The target is a VapC toxin family PIN domain ribonuclease from Microbacterium.

Target sequence: MILLDTNVLIRLDAVRLPPADVALSAIAYSELQLGVERATDPALRRRRRNELMRLSALLEADWLPFDQAAADGYARLASRVILNRPARARSKDIMLAGHAYALGAAVLTFNPKDFELVSDEVEIIVPELR

Starting nanobody, numbered sequentially along the chain: QVQLVESGGGLVQAGDSLTLSCAASGRTDSLKVMGWFRQHPGKEREFVASINLEDGSTYYADSVKGRFTISRDDVKNMVYLQMNSLKPEDTAVYYCAAMPGDFDTTSSRLYLYWGQGTQVTVSS

Predicted structure:
Amino acid sequence: MILLDTNVLIRLDAVRLPPADVALSAIAYSELQLGVERATDPALRRRRRNELMRLSALLEADWLPFDQAAADGYARLASRVILNRPARARSKDIMLAGHAYALGAAVLTFNPKDFELVSDEVEIIVPELR
Amino acid sequence: QVQLVESGGGLVQAGDSLTLSCAASGRTDSLKVMGWFRQHPGKEREFVASINLEDGSTYYADSVKGRFTISRDDVKNMVYLQMNSLKPEDTAVYYCAAMPGDFDTTSSRLYLYWGQGTQVTVSS
């Protein structure tokens, strides 16, 4: 199982997905939906909303909730990150990593450096481009 | 894939102007947004400005609105940041970044490609 980072989702048309089950996190959804809500131009807002719906449909996957198990995974990882990088420990990338930890999933990301402090607990995969 | 190289940083005095340049090379046809971020000493990167490469629309952080202008040259694959009325609080390393989508352009997490950074220092 691979949990897709938000930066993979925005380039999905060019990504060669590994032969694994794909998972989507409510954390990545919240980042994309924030972009919808922050769009002040109605045409831009509609384009972003339509793109978000297209991604879910294309992957044939639901946005998995950030439930108590995901929150426990986050807290475990963040407790280690906070010692060296307290601002990073509260970031969406560590929340996503915690979600992957709870699922037993790897994280697929174009920015493996964001996960370096947790890469011993969560597998980090960089996608190939088509 | 895509390489970004910033230039134009330096030491200037408060009130001065400076123009940063970002050269994009490689597979640039996939890019939808380019932007500028800056990092103050001991802080995380913060959004400065972005430009949509398809329609030319721009977005600015409140702290720079009215003073900074982002622009592009499609033929040269260049993006510029014109910085006017510089203040000591503008002192930072400035990074060029690029994204193959148009979502929250203020989120550094969505930018796939980053330059090495260029130092801007504004003395009082």
């Amino acid at each position: 199982m691979i949990l897709l980072d938000t930066n993979v989702l925005i380039r999905l048309d060019a990504v060669r997905l590994p032969p694994a089950d794909v998972a989507l996190s409510a954390i990545a959804y919240s980042e994309l939906q924030l972009g919808v809500e922050r769009a002040t131009d109605p045409a831009l807002r509609r384009r972003r909303r339509n793109e978000l719906m297209r991604l879910s449909a294309l992957l044939e996957a639901d946005w998995l909730p950030f439930d108590q198990a995901a929150a426990d995974g986050y807290a475990r990882l963040a407790s280690r990150v906070i010692l060296n990088r307290p601002a990073r420990a509260r970031s969406k990338d560590i929340m996503l990593a915690g979600h992957a930890y709870a699922l037993g999933a790897a994280v697929l990301t174009f920015n493996p450096k964001d996960f370096e402090l947790v890469s011993d607990e969560v597998e980090i995969i960089v996608p190939e481009l088509r | 894939q895509v390489q970004l190289v910033e230039s134009g940083g330096g030491l200037v005095q408060a009130g001065d102007s400076l123009t940063l340049s970002c050269a994009a090379s490689g597979r640039t046809d996939s890019l939808k947004v380019m932007g500028w971020f800056r990092q103050h000493p001991g802080k995380e990167r913060e959004f400065v400005a972005s430009i949509n490469l398809e329609d030319g629309s721009t977005y600015y952080a409140d702290s720079v609105k009215g003073r900074f202008t982002i622009s592009r040259d499609d033929v040269k694959n260049m993006v510029y940041l014109q910085m006017n009325s510089l203040k000591p609080e503008d002192t930072a390393v400035y990074y060029c970044a690029a994204m193959p989508g148009d979502f929250d352009t203020t989120s550094s997490r969505l930018y796939l490609y980053w330059g090495q950074g260029t130092q801007v220092t504004v003395s009082s």

All structures and effects on binding come from computation, not from experiment.

Carrying Asp104Gln/Thr106Tyr, the binder is predicted to attach far less firmly than the starting design, our first reference. In the reference, both CDR3 residues hold target Arg38: Asp104 by a salt bridge, Thr106 by a hydrogen bond and packing. The variant has no reliable bound structure, so we can only infer that losing the charge or adding a bulky ring disrupts this site.

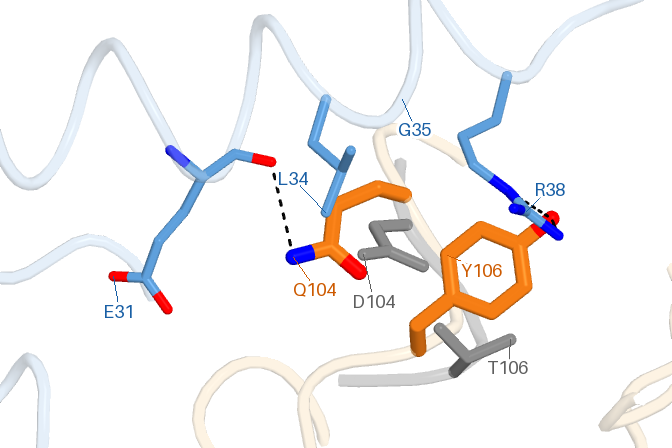
Asp104Gln/Thr106Tyr near target Gly35 and Arg38, with old side chains gray, new ones orange and target residues blue. Only one of the repeated predictions is pictured each time, with dashes for its possible hydrogen bonds; the text goes by what most predictions agree on, which may be fewer bonds.

The Ser30Tyr/Phe103Asp/Thr105Ala variant, built from the reference, is predicted to be much the weaker binder. Binder Ser30 normally hydrogen-bonds to target Arg11, while Thr105 only grazes the target. Binder Phe103 rests against target Ile10, Leu32, Arg48 and Glu51. A small, charged aspartate probably fills this partly hydrophobic site poorly.

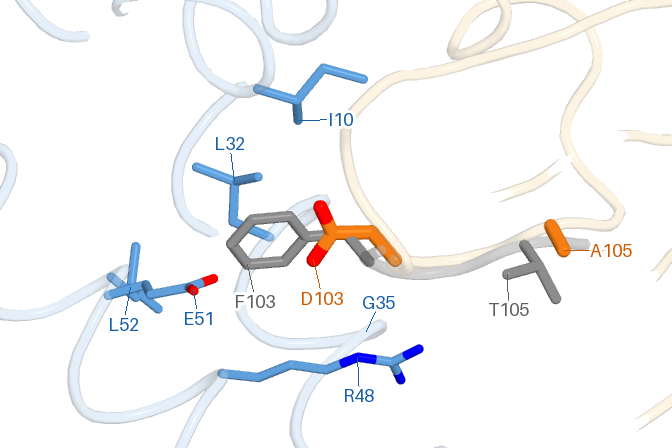
Phe103Asp/Thr105Ala with target Ile10, Leu32, Arg48 and Glu51.

After Pro100Tyr/Asp102Ser/Phe103Gly, the binder shows a large loss in predicted affinity relative to the reference. The original Pro100 lies against target Ile10 and Arg11, and binder Asp102 pairs with target Arg48. Serine lacks that charge, and glycine removes the neighbouring ring altogether. Losing a proline while gaining a glycine may also loosen CDR3.

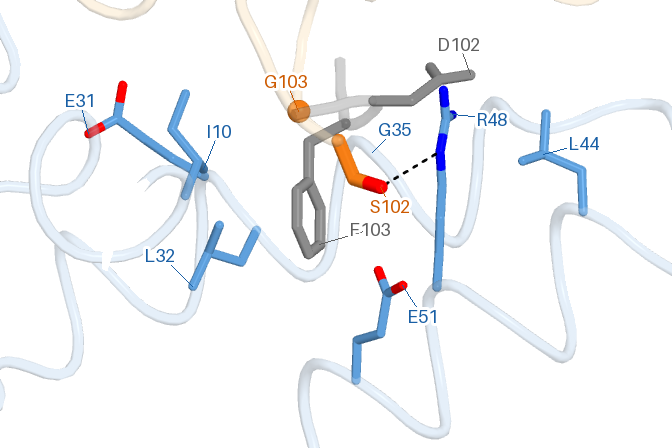
Asp102Ser/Phe103Gly with target Ile10, Leu32, Arg48 and Glu51.

The computed effect of Asp104Thr/Arg109Asp on binding, judged against the reference, is a large reduction. Binder Arg109 forms salt bridges with target Asp5 and Glu31 and lies along Lys92 and Asp93. An aspartate would probably be repelled by this acidic cluster. The variant also gives up the charge that pairs with target Arg38.

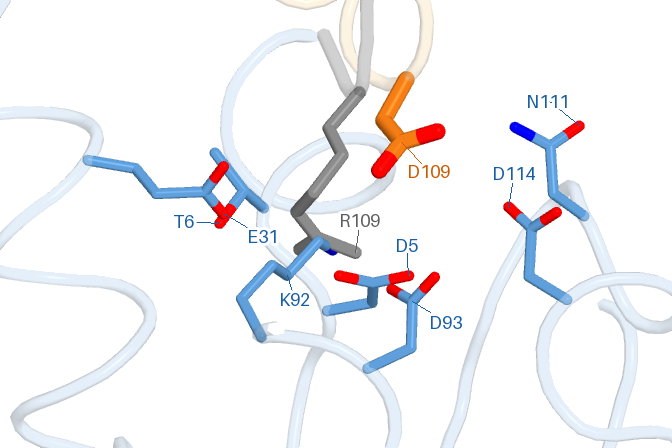
Arg109Asp among target Asp5, Glu31, Lys92 and Asp93.

Carrying Pro100Trp/Asp104Leu, the binder is expected to attach far less firmly than the reference. Tryptophan may be too large for the place where proline meets target Ile10 and Arg11, and leucine cannot form a salt bridge with target Arg38. Either replacement could account for the loss.

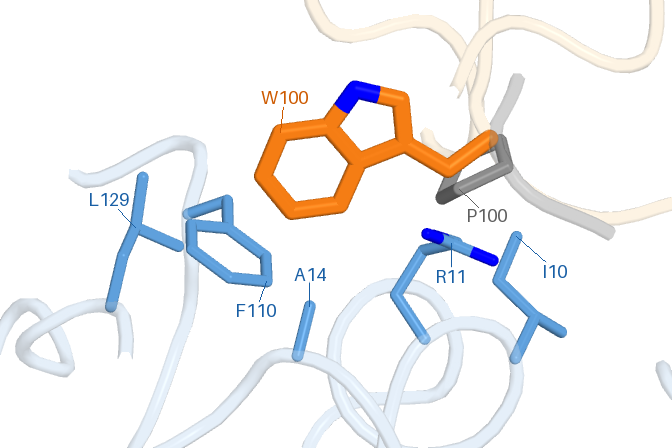
Pro100Trp beside target Ile10, Arg11 and Phe110.

Built from the same reference, the Asp102Arg/Leu110Asp/Leu112Ile variant is modelled as by far the weaker binder. Arginine at 102 would face target Arg48 with a like charge where there was a salt bridge. Binder Leu110 originally touches target Thr6, and binder Leu112 covers target Asn7, Ile10 and Phe110. Charging one and reshaping the other may spoil this packing.

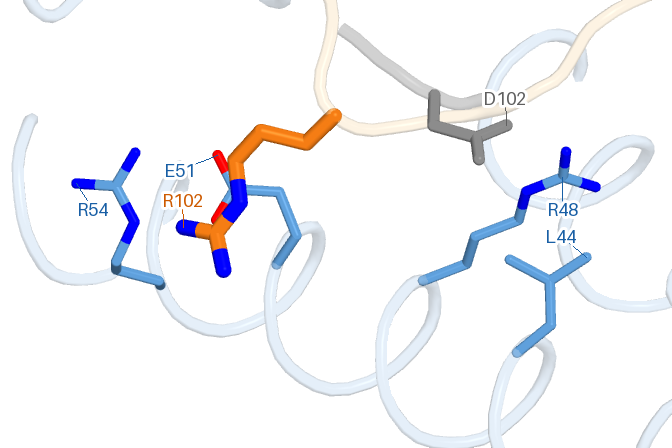
Asp102Arg, laid onto the reference pose, near target Arg48, Glu51 and Arg54.

After Gly101Lys/Asp104Tyr/Leu112Tyr, predicted affinity falls far below that of the reference. Binder Gly101 has no lasting target contact, though glycine may help the loop turn. Tyrosine at 104 removes the charge facing target Arg38, and at 112 it may crowd target Asn7, Ile10 and Phe110.

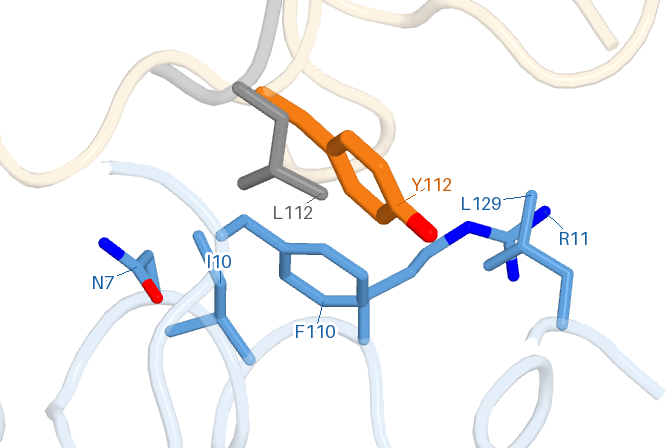
Leu112Tyr with target Asn7, Ile10, Arg11 and Phe110.

Judged against the reference, the predicted effect of Phe103Thr/Leu110Asp is a sharp reduction in binding. Both replacements trade a hydrophobic side chain for a smaller polar one. They probably leave the target surface around Thr6, Ile10 and Leu32 poorly covered, although no dependable complex emerges to confirm this.

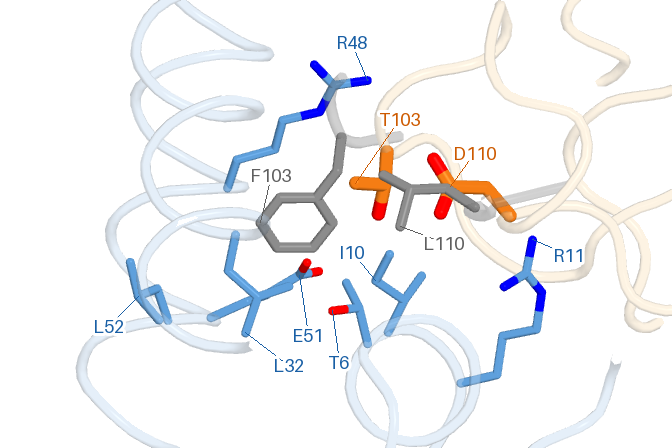
Phe103Thr/Leu110Asp with target Thr6, Ile10, Leu32 and Arg48.

Carrying Tyr59Thr/Asp102Pro, the binder is predicted to attach more firmly, and this variant becomes the reference. In CDR2, Thr59 gives up the tyrosine's hydrogen bond to target Arg38. Binder Pro102 loses the salt bridge to target Arg48, but keeps the backbone hydrogen bond to it and settles against target Glu51.

Elsewhere, binder Arg27 gains a hydrogen bond to the backbone of target Arg130, binder Tyr111 gains a backbone hydrogen bond with target Asn111, and binder Asp104 meets target Gly35. Some packing against target Ile10, Arg11 and Arg48 is lost. Proline may stiffen CDR3 in a useful shape, but its effect cannot be separated from that of Thr59.

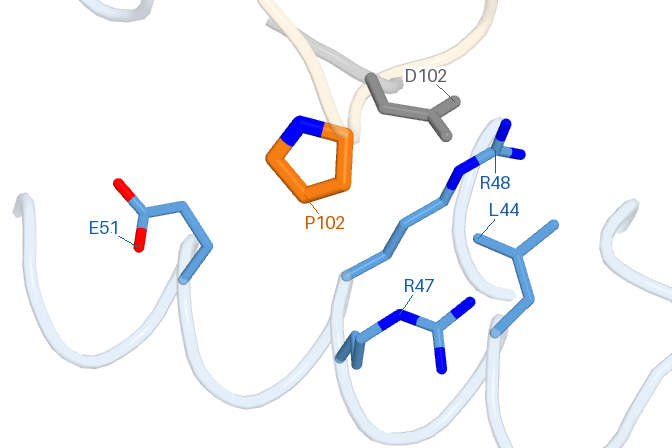
Asp102Pro beside target Arg47, Arg48 and Glu51.

The Met99Lys/Pro100Tyr/Leu110Arg variant, built from the new reference, is computed to be much the weaker binder. In that reference, Met99 brushes target Ile10, Pro100 rests on it, and Leu110 spans target Thr6, Ile10 and Leu32. Positive charges and a bulky ring probably suit this largely nonpolar patch poorly, especially with target Arg11 nearby.

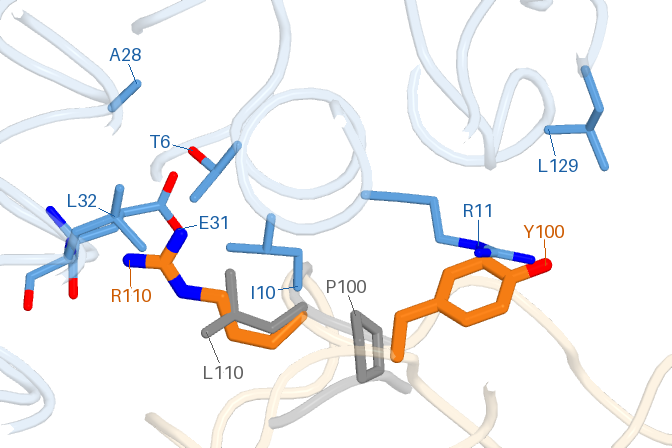
Pro100Tyr/Leu110Arg, laid onto the reference pose, with target Thr6, Ile10, Arg11 and Leu32.

After Glu54Ser/Pro102Asp, the binder shows a loss in predicted affinity relative to the reference. Binder position 54 makes no stable contact with either side chain. Asp102 exchanges the proline's packing on target Glu51 for salt bridges to target Arg47 and Arg48. Meanwhile, binder Arg27 loses its hydrogen bond to target Arg130, and binder Arg45 loses both a salt bridge to target Asp114 and an unfavorable approach to Arg88. These mixed changes do not clearly explain the result, but they show that new salt bridges need not bring a net gain.

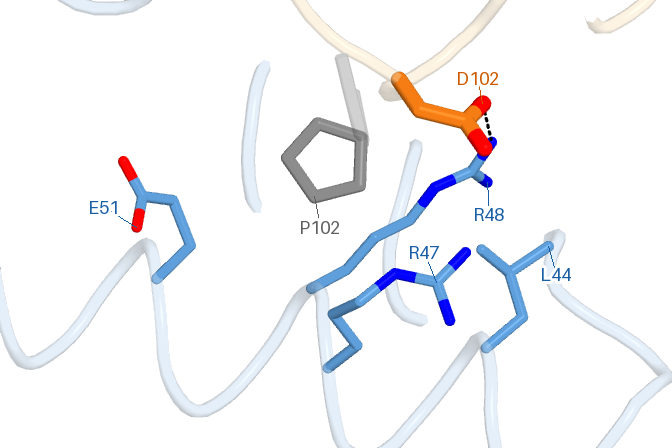
Pro102Asp beside target Arg47, Arg48 and Glu51.

The computed effect of Met99Gln/Pro102Asp/Leu110Phe on binding is an improvement over the reference, and all three replacements are carried forward. Binder Gln99, like methionine, only skims target Ile10, and Asp102 again bridges to target Arg47 and Arg48. Binder Phe110 keeps the leucine's contacts with target Thr6, Ile10 and Leu32 and also reaches Glu31.

Binder Pro100 and Phe103 regain packing on target Arg11 and Arg48, respectively. Against this, Phe103 leaves target Ile10, binder Arg27 and Ser30 lose hydrogen bonds, and binder Lys32 nears the like charge of target Arg47. Since Pro102Asp also appears in the preceding variant, fuller packing by the new ring is a plausible source of the gain, though it is not tested alone.

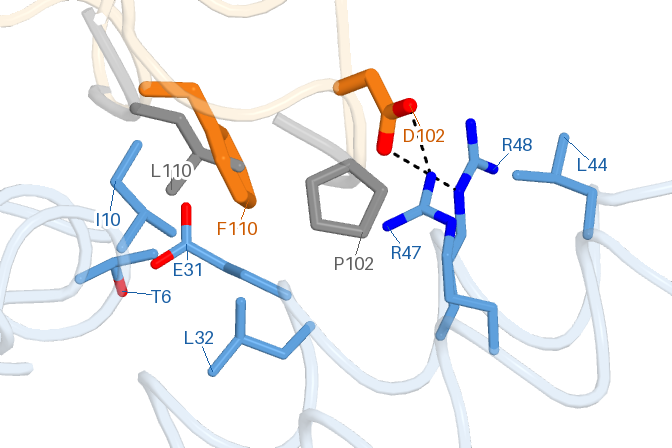
Pro102Asp/Leu110Phe with target Thr6, Ile10, Glu31, Leu32, Arg47 and Arg48.

Carrying Phe103Leu/Arg109Asn/Phe110Pro, the binder is expected to attach far less firmly than the updated reference. There, Arg109 forms salt bridges with target Asp5, Glu31 and Asp93, which a short, neutral asparagine cannot reproduce. Both rings that meet target Leu32 also disappear, and proline may distort the backbone.

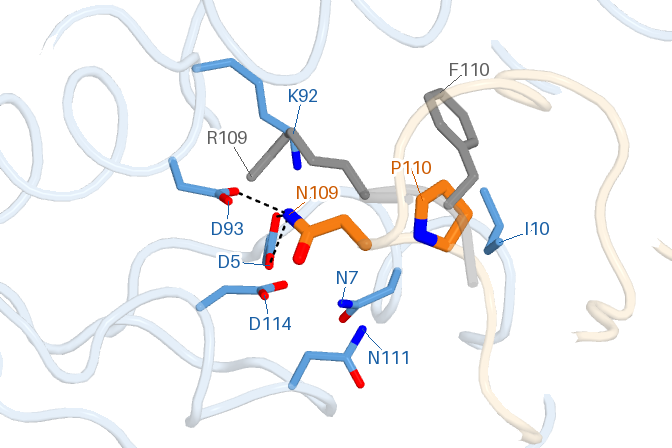
Arg109Asn/Phe110Pro with target Asp5, Ile10, Lys92 and Asp93.

The Phe103Asp/Tyr113Lys variant is predicted to be a far weaker binder than the reference it comes from. Aspartate puts a negative charge where the ring lay against target Leu32, Arg48 and Glu51. Binder Tyr113 has only marginal contact with target Arg11, but lysine there could add repulsion.

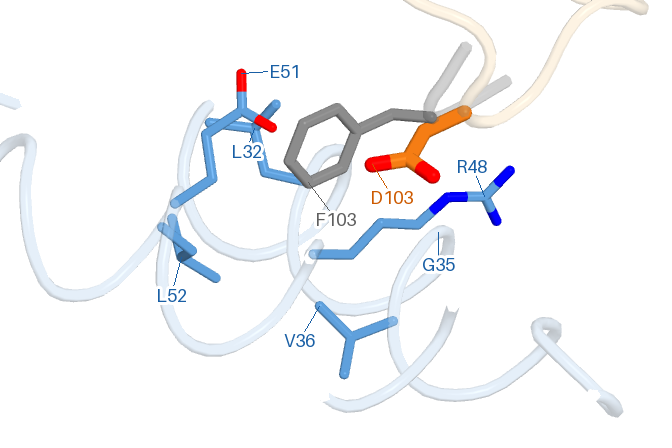
Phe103Asp, laid onto the reference pose, near target Leu32, Arg48 and Glu51.

After Phe103Thr/Phe110Ser/Leu112His, the binder shows a steep loss in modelled affinity relative to the reference. The original side chains together cover a stretch of the target that includes Thr6, Ile10, Leu32 and its own Phe110. Making all three polar probably dismantles the hydrophobic centre of the interface.

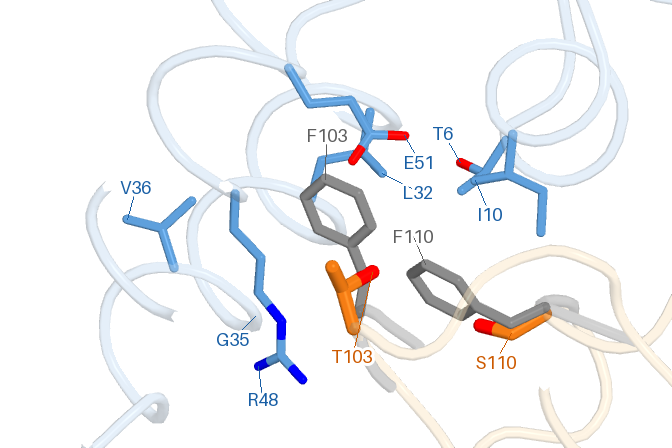
Phe103Thr/Phe110Ser, laid onto the reference pose, with target Thr6, Ile10, Leu32 and Arg48.

The best design overall is the Met99Gln/Pro102Asp/Leu110Phe variant. Because position 102 returns to aspartate, it differs from the start only by Tyr59Thr/Met99Gln/Leu110Phe. It is predicted to bind far better than the start, with a confidently modelled interface.

Final sequence: QVQLVESGGGLVQAGDSLTLSCAASGRTDSLKVMGWFRQHPGKEREFVASINLEDGSTTYADSVKGRFTISRDDVKNMVYLQMNSLKPEDTAVYYCAAQPGDFDTTSSRFYLYWGQGTQVTVSS

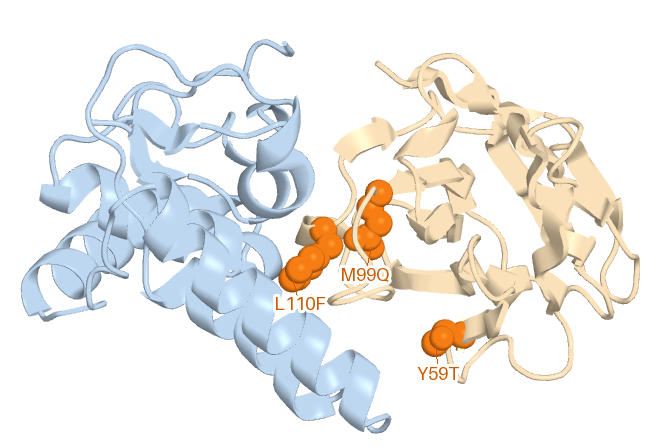
The final complex, with the target pale blue, the binder pale orange and the Tyr59Thr/Met99Gln/Leu110Phe side chains as orange spheres.

For this target, the predictions favor a CDR3 with a hydrophobic centre flanked by matched charges. In the centre, the binder presents a compact Pro100, aromatic Phe103 and Phe110, and aliphatic Leu112 to the surface around target Ile10 and Leu32. Position 109 calls for a long, positive arginine to reach target Asp5, Glu31 and Asp93. At binder position 102, aspartate complements target Arg47 and Arg48, although proline also serves and keeps the backbone hydrogen bond. The framework adds charge pairs of its own: Glu44 with target Arg85 and Arg88, and Arg45 with target Asp114.

The predictions disfavor small or polar residues at binder positions 103 and 110, large rings at 100, and charge reversals at 102 or 109. Keeping binder Asp104 is also prudent, since every variant replacing it fares far worse, even though its salt bridge is not among the final contacts. Because each variant combines replacements, these preferences are inferred from the pattern across variants.